# Fitting a minibinder to a Cytophagales restriction endonuclease domain-containing protein

A phenylalanine offers a hydrophobic foothold among the many acidic side chains at this site on the target, a restriction endonuclease domain-containing protein from Cytophagales.

Target sequence: MKTPKYPNRSRSQEEDSNQQSSYSNSPNSRTSNSNGGYQGSNHNSGYNSGNGHNSNYNNSNGGNNNYSRYNKREFMNYNKFSFDRIKRRFNLNEVQKDLFEGITPIEPSDWLKQTMEITADLPIKTEKARTEFILMPILLELRKRTNRMFTIYSGEYFNVEPREGLAGPSDIILSMGAESYSISSPVMSIVQAYKNNLDLGLGKCVAQMIAADIFNEREDNQITTIYGCVTTGEQWLFLRLEGDTIQIHPHRFFLNELTDIIGMFQSMLDNCKEDVLTPKVETETTAE

Starting minibinder, 86 residues: SSEEKAKKAMKDNKKALKKIYKEVKKAGKFTKKDLRKIFKALKKVQKEIDKQKDLPFYVRIALKLKAKREAIDLIKKLKKEKKLED

Predicted complex (target, then binder):
Amino acid sequence: MKTPKYPNRSRSQEEDSNQQSSYSNSPNSRTSNSNGGYQGSNHNSGYNSGNGHNSNYNNSNGGNNNYSRYNKREFMNYNKFSFDRIKRRFNLNEVQKDLFEGITPIEPSDWLKQTMEITADLPIKTEKARTEFILMPILLELRKRTNRMFTIYSGEYFNVEPREGLAGPSDIILSMGAESYSISSPVMSIVQAYKNNLDLGLGKCVAQMIAADIFNEREDNQITTIYGCVTTGEQWLFLRLEGDTIQIHPHRFFLNELTDIIGMFQSMLDNCKEDVLTPKVETETTAE
Amino acid sequence: SSEEKAKKAMKDNKKALKKIYKEVKKAGKFTKKDLRKIFKALKKVQKEIDKQKDLPFYVRIALKLKAKREAIDLIKKLKKEKKLED
């Protein structure tokens, strides 16, 4: 058995990262209610930049024709969702559940071991660096193991319903649709790197998972499950969305448990493959 | 009203899923054709909910997610009681 040479500097020592049960305790506050607002669907908005470059917005449909350049409202995006907020917004049920009832650990290939050894001493401080130097090699390993079963979209905007905050830059989207410069359906998984605390990244990840479910439905791809993963590079938390139920795997994995992390992703991908192969309601277009 | 129509769509979906469950139990097997019936029912209720434009978007999405969970629960129940067959 080869010694894993992960880029884990350490931190590992004392950081109480062994607290397997901690996450499930905080989100269960009984929030009374949110101001859901009836602003529902403003049409024509959204998918474009409304980023606050002021000089280009004089012809907004929502405003007077007096050449107003000011934004009339603050737009939300995935970053604005705490886990409590996304749960209240969409009436989600949170449960803790072993997502796969056991997994088979998978040894990393020599390619992955060498790749992670080379990156071990890089300055990995930002979310982007964690994605590029830690998460992406693992995803490429999985893409190789699965004979390129899925496409990886990295850093793409995923604007599904901007007026409801389901918009903005994503981190990693895994898709089993046709390979394309545009994100294609079905989207099967959201993987979100976060720099410090997995709990803070949880709401952002779940918001994107709901957006993925809507995206797939709009593209006429009914699948049962959207998977999610939130990671700091060191810690890894796995999620599953099935309808209005968001399931959180009861154990966080650490990078020194790489064989388990690869096993979790492989189990996820196996289920995604079977979900895509399950017959769906057909309109007229036949699937093969 | 839109709220009443959405509630009716959800009730009709529960009835449709219950009917599918009874048919599978009577037949003694769970097939891919049964899976297609479940997804067809889901698509139908989702379309009926989306017609209710007077409901806020987030309400319509919450209802569609609930309908999806009900479909998934039926699929899991049938797989547990019967093996999926071609």
């Amino acid at each position: 058995m080869k010694t894993p040479k992960y880029p884990n500097r350490s931190r590992s020592q004392e950081e109480d990262s062994n607290q397997q049960s901690s996450y499930s305790n905080s989100p269960n506050s009984r929030t009374s209610n949110s101001n859901g607002g009836y602003q529902g669907s403003n049409h024509n908005s959204g998918y474009n930049s409304g980023n606050g470059h002021n000089s280009n917005y004089n012809n907004s449909n929502g405003g007077n024709n007096n050449y107003s350049r000011y934004n009339k409202r603050e737009f939300m995006n995935y970053n604005k969702f705490s886990f409590d907020r996304i749960k209240r917004r969409f009436n989600l049920n949170e449960v803790q559940k072993d997502l796969f009832e056991g997994i088979t650990p998978i040894e990393p290939s020599d390619w992955l071991k060498q790749t992670m050894e080379i990156t071990a001493d890089l300055p990995i401080k930002t979310e982007k660096a964690r994605t590029e130097f830690i998460l992406m090699p693992i995803l490429l390993e999985l893409r190789k193991r699965t004979n390129r079963m899925f496409t990886i979209y990295s850093g793409e905007y995923f604007n599904v319903e901007p007026r409801e905050g389901l918009a903005g830059p994503s981190d990693i989207i895994l898709s089993m649709g046709a390979e394309s410069y545009s994100i294609s359906s079905p989207v099967m998984s959201i993987v979100q790197a976060y720099k410090n605390n997995l709990d803070l990244g949880l709401g952002k990840c779940v918001a994107q998972m709901i957006a993925a479910d809507i995206f797939n439905e709009r593209e006429d791809n009914q699948i049962t499950t959207i998977y999610g993963c939130v990671t700091t590079g060191e810690q890894w938390l796995f999620l599953r969305l099935e309808g209005d139920t968001i399931q959180i795997h009861p154990h966080r994995f650490f990078l020194n448990e790489l064989t388990d992390i690869i096993g979790m992703f492989q189990s996820m991908l196996d289920n995604c493959k079977e979900d895509v192969l399950t017959p769906k309601v057909e309109t007229e277009t036949t699937a093969e | 009203s839109s709220e009443e129509k959405a509630k009716k769509a959800m009730k009709d979906n529960k009835k449709a899923l219950k009917k599918i469950y009874k048919e599978v139990k009577k037949a003694g097997k769970f097939t891919k054709k049964d899976l297609r019936k479940i997804f067809k029912a889901l698509k139908k209720v989702q379309k009926e909910i989306d017609k209710q434009k007077d409901l806020p978007f987030y309400v319509r999405i919450a209802l569609k997610l609930k309908a999806k969970r009900e479909a998934i629960d039926l699929i899991k129940k049938l797989k547990k009681e019967k093996k999926l067959e071609d």

Every structure and binding outcome here comes from prediction, and none has been measured.

That phenylalanine, target Phe90, meets Tyr58, Ile61 and Ala62 on the binder's third helix. The helix continues toward target Asp213 and Glu242, while helix 2 reaches target Asp220 and Thr278. Each mutant is made from the best design so far and compared with it, and a mutation is carried forward only where stated.

## 1. p.Pro56Ile

Against the starting design, p.Pro56Ile is predicted to make a far poorer binder. Binder Pro56 lies in the loop before helix 3 and has no lasting contact with the target, yet the mutant cannot be placed reliably. Proline restricts the backbone, so it may help position the helix that follows.

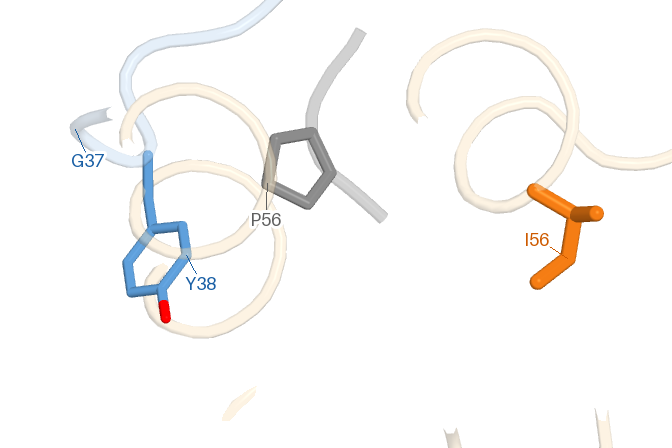
The p.Pro56Ile site, with the old side chain in gray, the new one in orange, and target Gly37 and Tyr38 in blue. The close-ups each come from a single predicted structure, whose polar contacts are dashed; the discussion ignores those that don't recur across predictions.

## 2. p.Lys76His

The computed consequence of p.Lys76His is greatly weakened binding. Lys76, on binder helix 3, forms a salt bridge with target Glu242, despite the nearby positive charges of target Lys97 and Arg240. Histidine only grazes Glu242, and the binder shifts. Shorter and mostly uncharged, it probably gives up more attraction than it relieves repulsion.

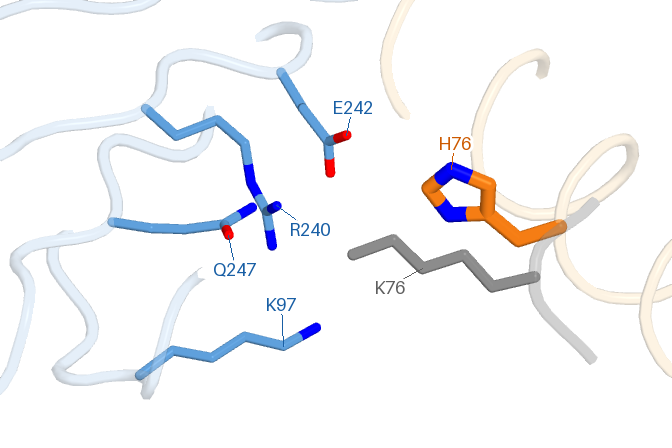
p.Lys76His beside target Lys97, Arg240, Glu242 and Gln247.

## 3. p.Lys43Asn

One would expect the p.Lys43Asn mutant to bind far more weakly than the best design so far. Lys43, on binder helix 2, pairs with the negative charge of target Asp220. With short, neutral asparagine, no dependable binding arrangement emerges, suggesting that this salt bridge helps hold the helix in place.

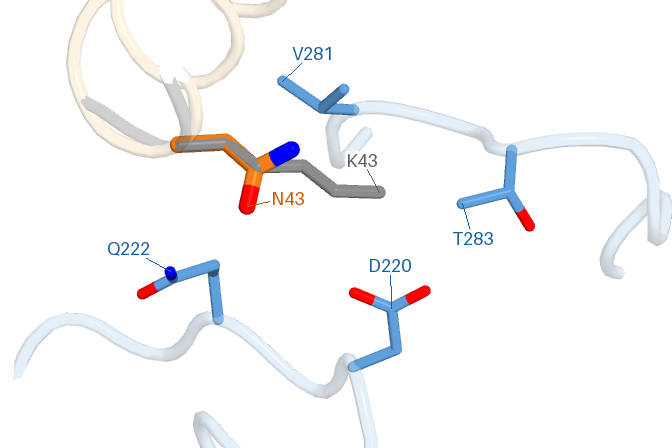
p.Lys43Asn with target Asp220, Gln222, Val281 and Thr283.

## 4. p.Phe57Val

In the p.Phe57Val mutant, the modelled interaction is much weaker. Phe57, at the start of binder helix 3, rests against target Glu161 and Glu164. The mutant docks differently, with valine against target Lys113, Met116 and Glu117. A small branched side chain apparently cannot replace the ring's broad surface.

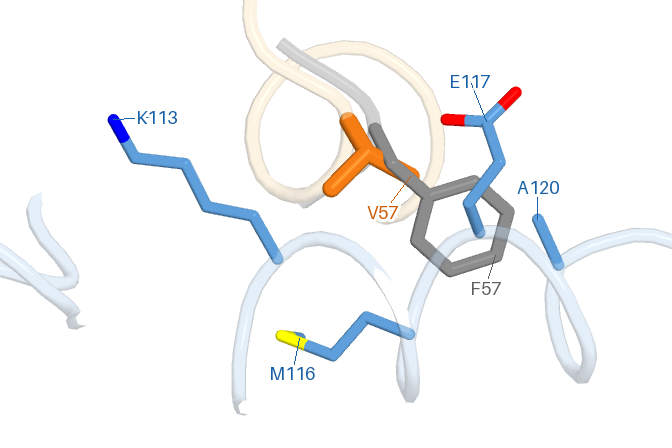
p.Phe57Val with target Lys113, Met116, Glu117 and Ala120.

## 5. p.Ile72Leu

With p.Ile72Leu installed, the binder is predicted to be inferior. Ile72, on binder helix 3, nestles against target Thr224 and Glu242. The mutant adopts another binding mode, in which leucine merely brushes target Lys125. These side chains are isomers, so the position seems sensitive to shape.

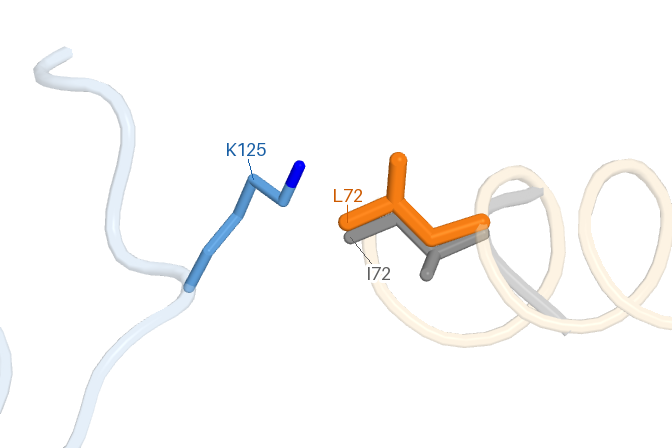
p.Ile72Leu near target Lys125.

## 6. p.Ile72Val

For p.Ile72Val, the predicted effect on binding is strongly unfavorable. Valine keeps the binder's contacts with target Thr224 and Glu242, although the binder moves somewhat. The contacts alone do not explain so large a loss. Taken with leucine, the result suggests that both the length and the branching of isoleucine matter.

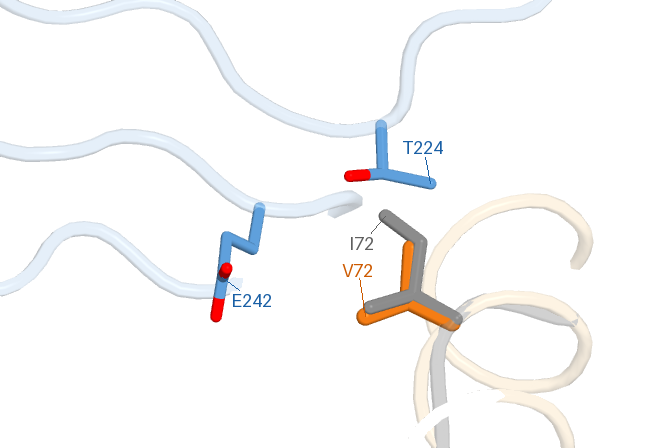
p.Ile72Val beside target Thr224 and Glu242.

## 7. p.Lys68Ile

Against the best design so far, p.Lys68Ile is predicted to leave a much poorer binder. Lys68, on binder helix 3, forms a salt bridge with target Asp213, donates a hydrogen bond to the backbone of target Ile223, and lies against target Thr224 and Gly243. Isoleucine can make neither polar interaction, which may be why the binder settles differently, with this residue against target Lys125.

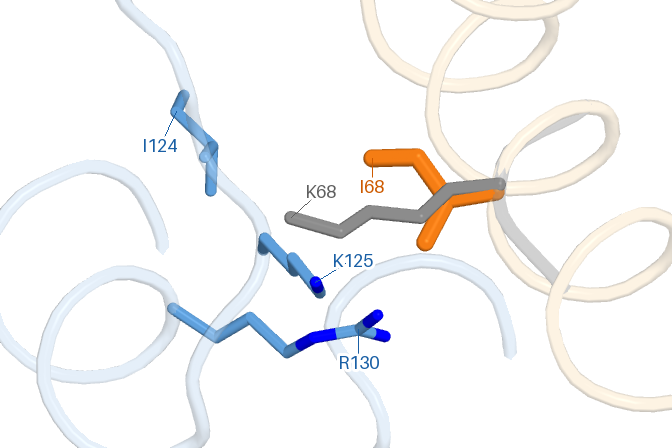
p.Lys68Ile with target Ile124, Lys125 and Arg130.

## 8. p.Leu65Pro

The expected consequence of p.Leu65Pro is severely weakened binding. Leu65, within binder helix 3, contacts target Gly243 and Asp244, and its backbone hydrogen-bonds to that of Asp244. The mutant has no convincing placement. Proline lacks an amide hydrogen and tends to kink helices, so it plausibly disrupts this close approach.

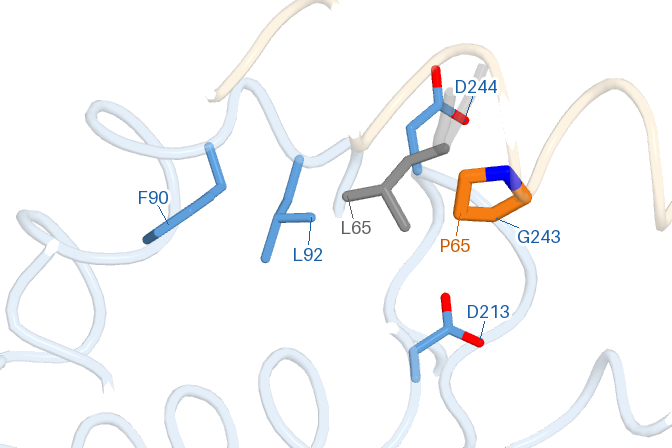
p.Leu65Pro among target Phe90, Leu92, Asp213, Gly243 and Asp244.

## 9. p.Phe57His

One would expect the p.Phe57His mutant to hold the target much more weakly. Where the binder's phenylalanine leans on target Glu161 and Glu164, histidine leaves the whole docking uncertain. Histidine is aromatic but smaller and more polar, so together with valine it points to a need for a large nonpolar surface.

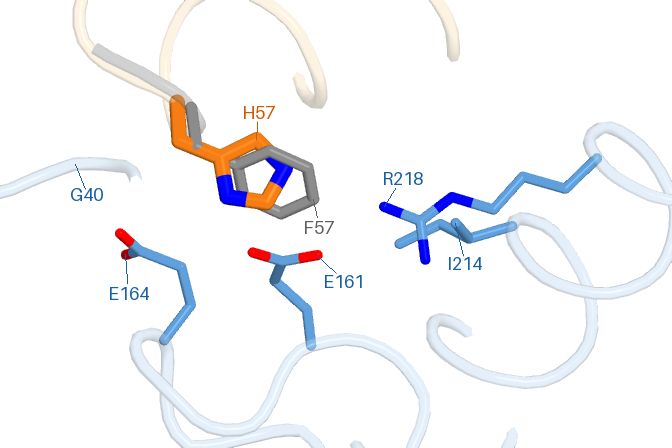
p.Phe57His with target Glu161, Glu164, Ile214 and Arg218.

## 10. p.Tyr58Met

In the p.Tyr58Met mutant, the predicted interaction is greatly strengthened. Tyr58, early in binder helix 3, lies against target Arg89 and Phe90, whereas methionine here contacts Arg89. Elsewhere, binder Phe57 gains packing with target Ile214, and binder Lys68 gains a hydrogen bond to target Gln222. Replacing a rigid ring with a flexible chain may let the helix seat better. This mutant becomes the best design so far, and Met58 is carried forward.

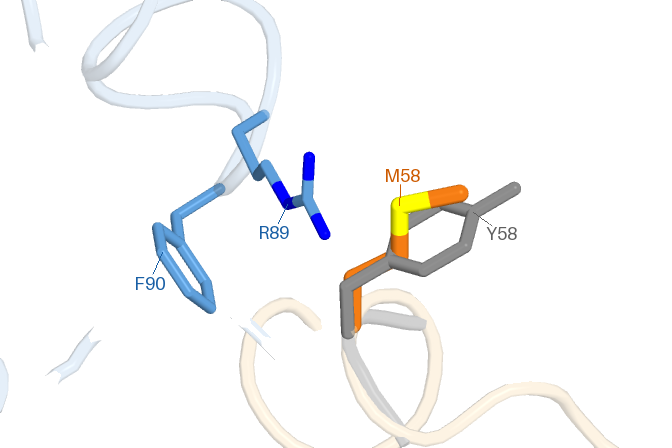
p.Tyr58Met beside target Arg89 and Phe90.

## 11. p.Arg69Lys

With p.Arg69Lys installed, the binder is predicted to be about equivalent. In the Met58 design, Arg69 on binder helix 3 touches target Asp244 and Thr245, while lysine keeps only Thr245. Either long, positive side chain seems to suit this acidic neighborhood. Arginine stays.

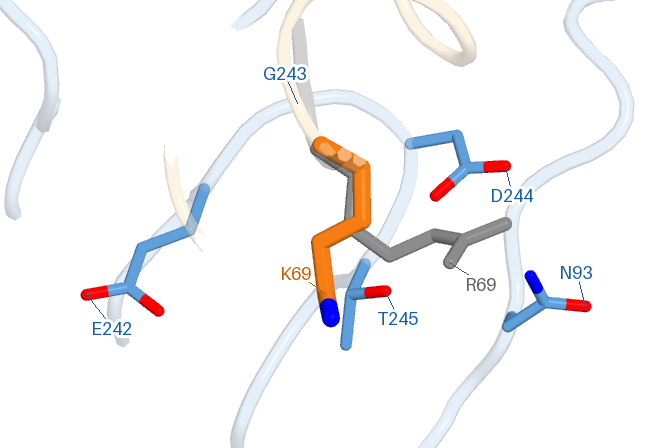
p.Arg69Lys near target Glu242, Gly243, Asp244 and Thr245.

## 12. p.Ala62Ile

For p.Ala62Ile, the computed effect on binding is roughly neutral. Ala62, on binder helix 3, contacts target Phe90, and isoleucine also reaches target Asn91. Binder Met58 and Leu65 gain packing with target Glu164 and Phe90, respectively, and binder Arg69 hydrogen-bonds to the backbone of target Glu242. However, binder Phe57 loses target Ile214. The gains and the loss may cancel, and alanine is retained.

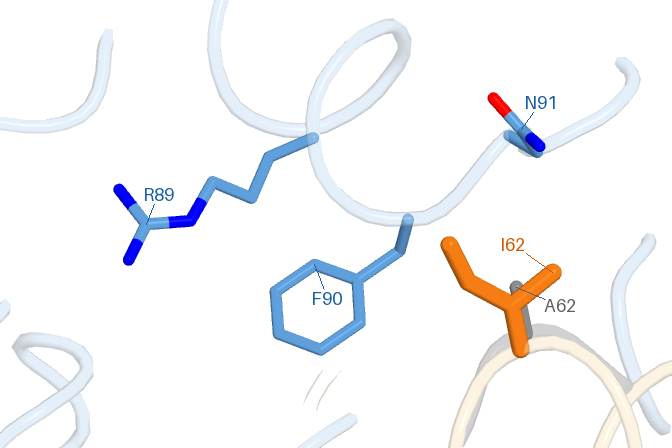
p.Ala62Ile with target Arg89, Phe90 and Asn91.

## 13. p.Lys68Ser

Against the best design so far, p.Lys68Ser is predicted to give a far weaker binder. Binder Lys68 now hydrogen-bonds to target Gln222 alongside its links to target Asp213 and Ile223. With serine, no trustworthy complex emerges. Neither hydrophobic isoleucine nor small, polar serine substitutes, which suggests that the position needs reach and positive charge.

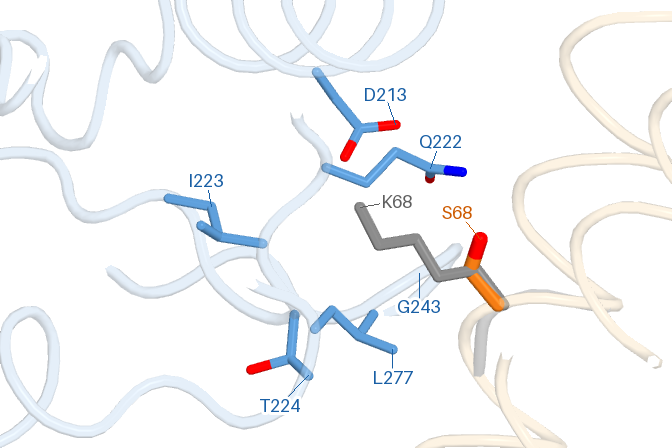
p.Lys68Ser among target Asp213, Gln222, Ile223, Thr224 and Gly243.

## 14. p.Arg36Gln

The predicted consequence of p.Arg36Gln is strengthened binding. In the best design so far, Arg36 on binder helix 2 only skims target Lys280, and glutamine makes similarly faint contact with target Pro279 and Val281. Removing a positive charge near a lysine could ease repulsion, but such light contacts leave the cause uncertain. Gln36 is carried forward with Met58.

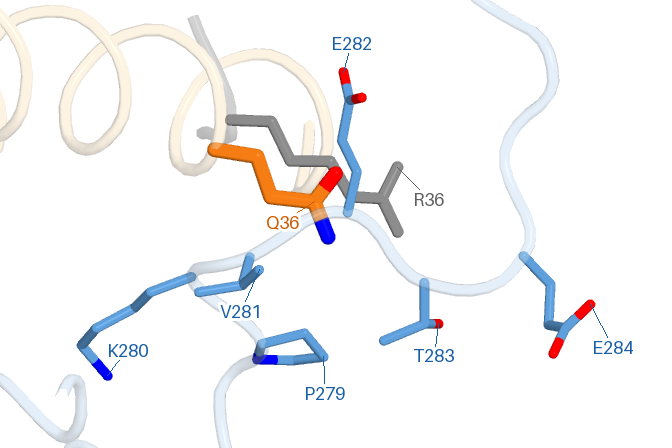
p.Arg36Gln alongside the target stretch from Pro279 to Glu284.

## 15. p.Arg60Ile

One would expect the p.Arg60Ile mutant to bind about as tightly as the best design so far. At this position on binder helix 3, neither side chain consistently touches the target. That may explain why so large a chemical change is tolerated, even though the binder shifts. Arginine remains.

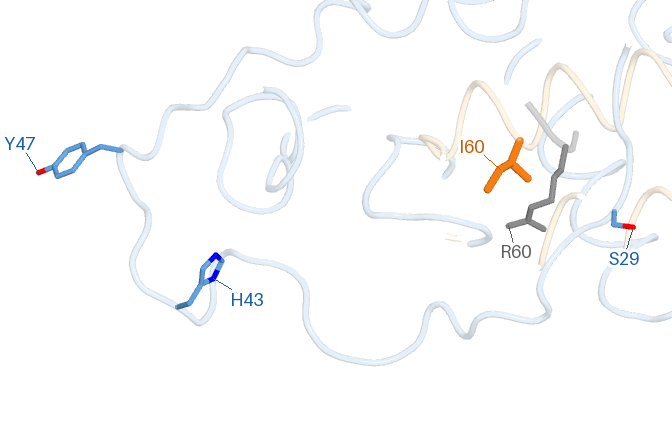
p.Arg60Ile with target Ser29, His43 and Tyr47.

## 16. p.Leu55Lys

In the p.Leu55Lys mutant, the modelled interaction is greatly weakened. Neither residue at this binder loop position holds a contact with the target, but the binder moves. Its Gln46 loses the hydrogen bond to target Gln222, its Lys64 loses packing with target Glu217, and its Arg69 switches salt-bridge partner from target Glu242 to Asp244. New contacts from binder Met58 to target Glu164 and binder Leu65 to target Phe90 do not appear to compensate. Leucine may support the loop that aligns the helices, and it stays.

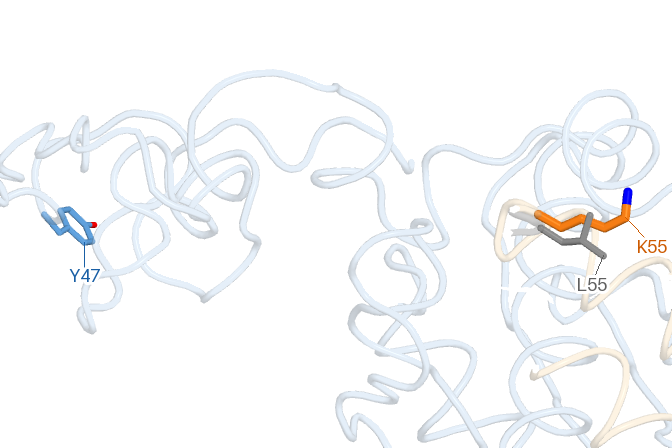
p.Leu55Lys with target Tyr47.

## The resulting design and what the target wants

The best design overall is p.Arg36Gln/p.Tyr58Met, predicted to bind far better than the start, with a confidently modelled interface.

Final sequence: SSEEKAKKAMKDNKKALKKIYKEVKKAGKFTKKDLQKIFKALKKVQKEIDKQKDLPFMVRIALKLKAKREAIDLIKKLKKEKKLED

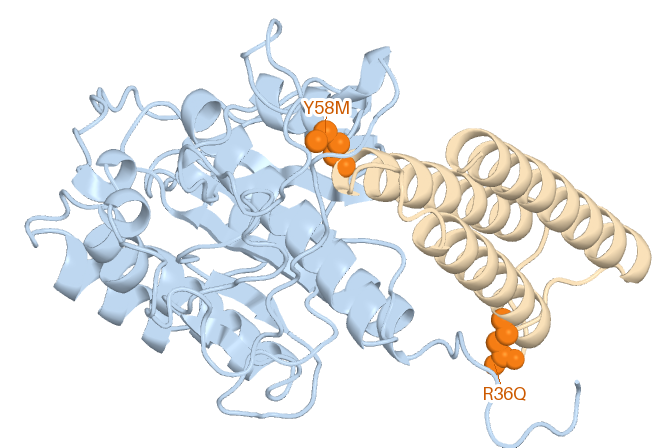
The final complex, with the target in pale blue, the binder in pale orange, and binder Gln36 and Met58 as orange spheres.

The predictions favor a nonpolar patch early in binder helix 3, where Phe57, Met58, Ile61 and Ala62 together cover target Phe90 and Ile214. Position 57 prefers phenylalanine to valine or histidine, while 58 prefers methionine to tyrosine. Farther along, binder Leu65 meets target Asp244 backbone to backbone, and binder Ile72 fits against target Thr224 and Glu242.

They also favor long, positive side chains facing the target's acids: binder Lys43 with target Asp220, binder Lys68 with target Asp213, and binder Lys76 with target Glu242. Binder Lys64 and Lys79 form salt bridges with target Glu217 and Glu274, respectively, though neither is tested by mutation. At the binder's edge, position 36 does better with neutral glutamine than with arginine. Isoleucine at binder position 60 or 62, or lysine at 69, makes little predicted difference.

The binder changes that the predictions advise against are replacing Lys43, Lys68 or Lys76 with shorter, uncharged residues, putting proline at 65, reshaping Ile72 even conservatively, and disturbing Leu55 or Pro56, which seem to support the interface from the loop without steadily touching the target.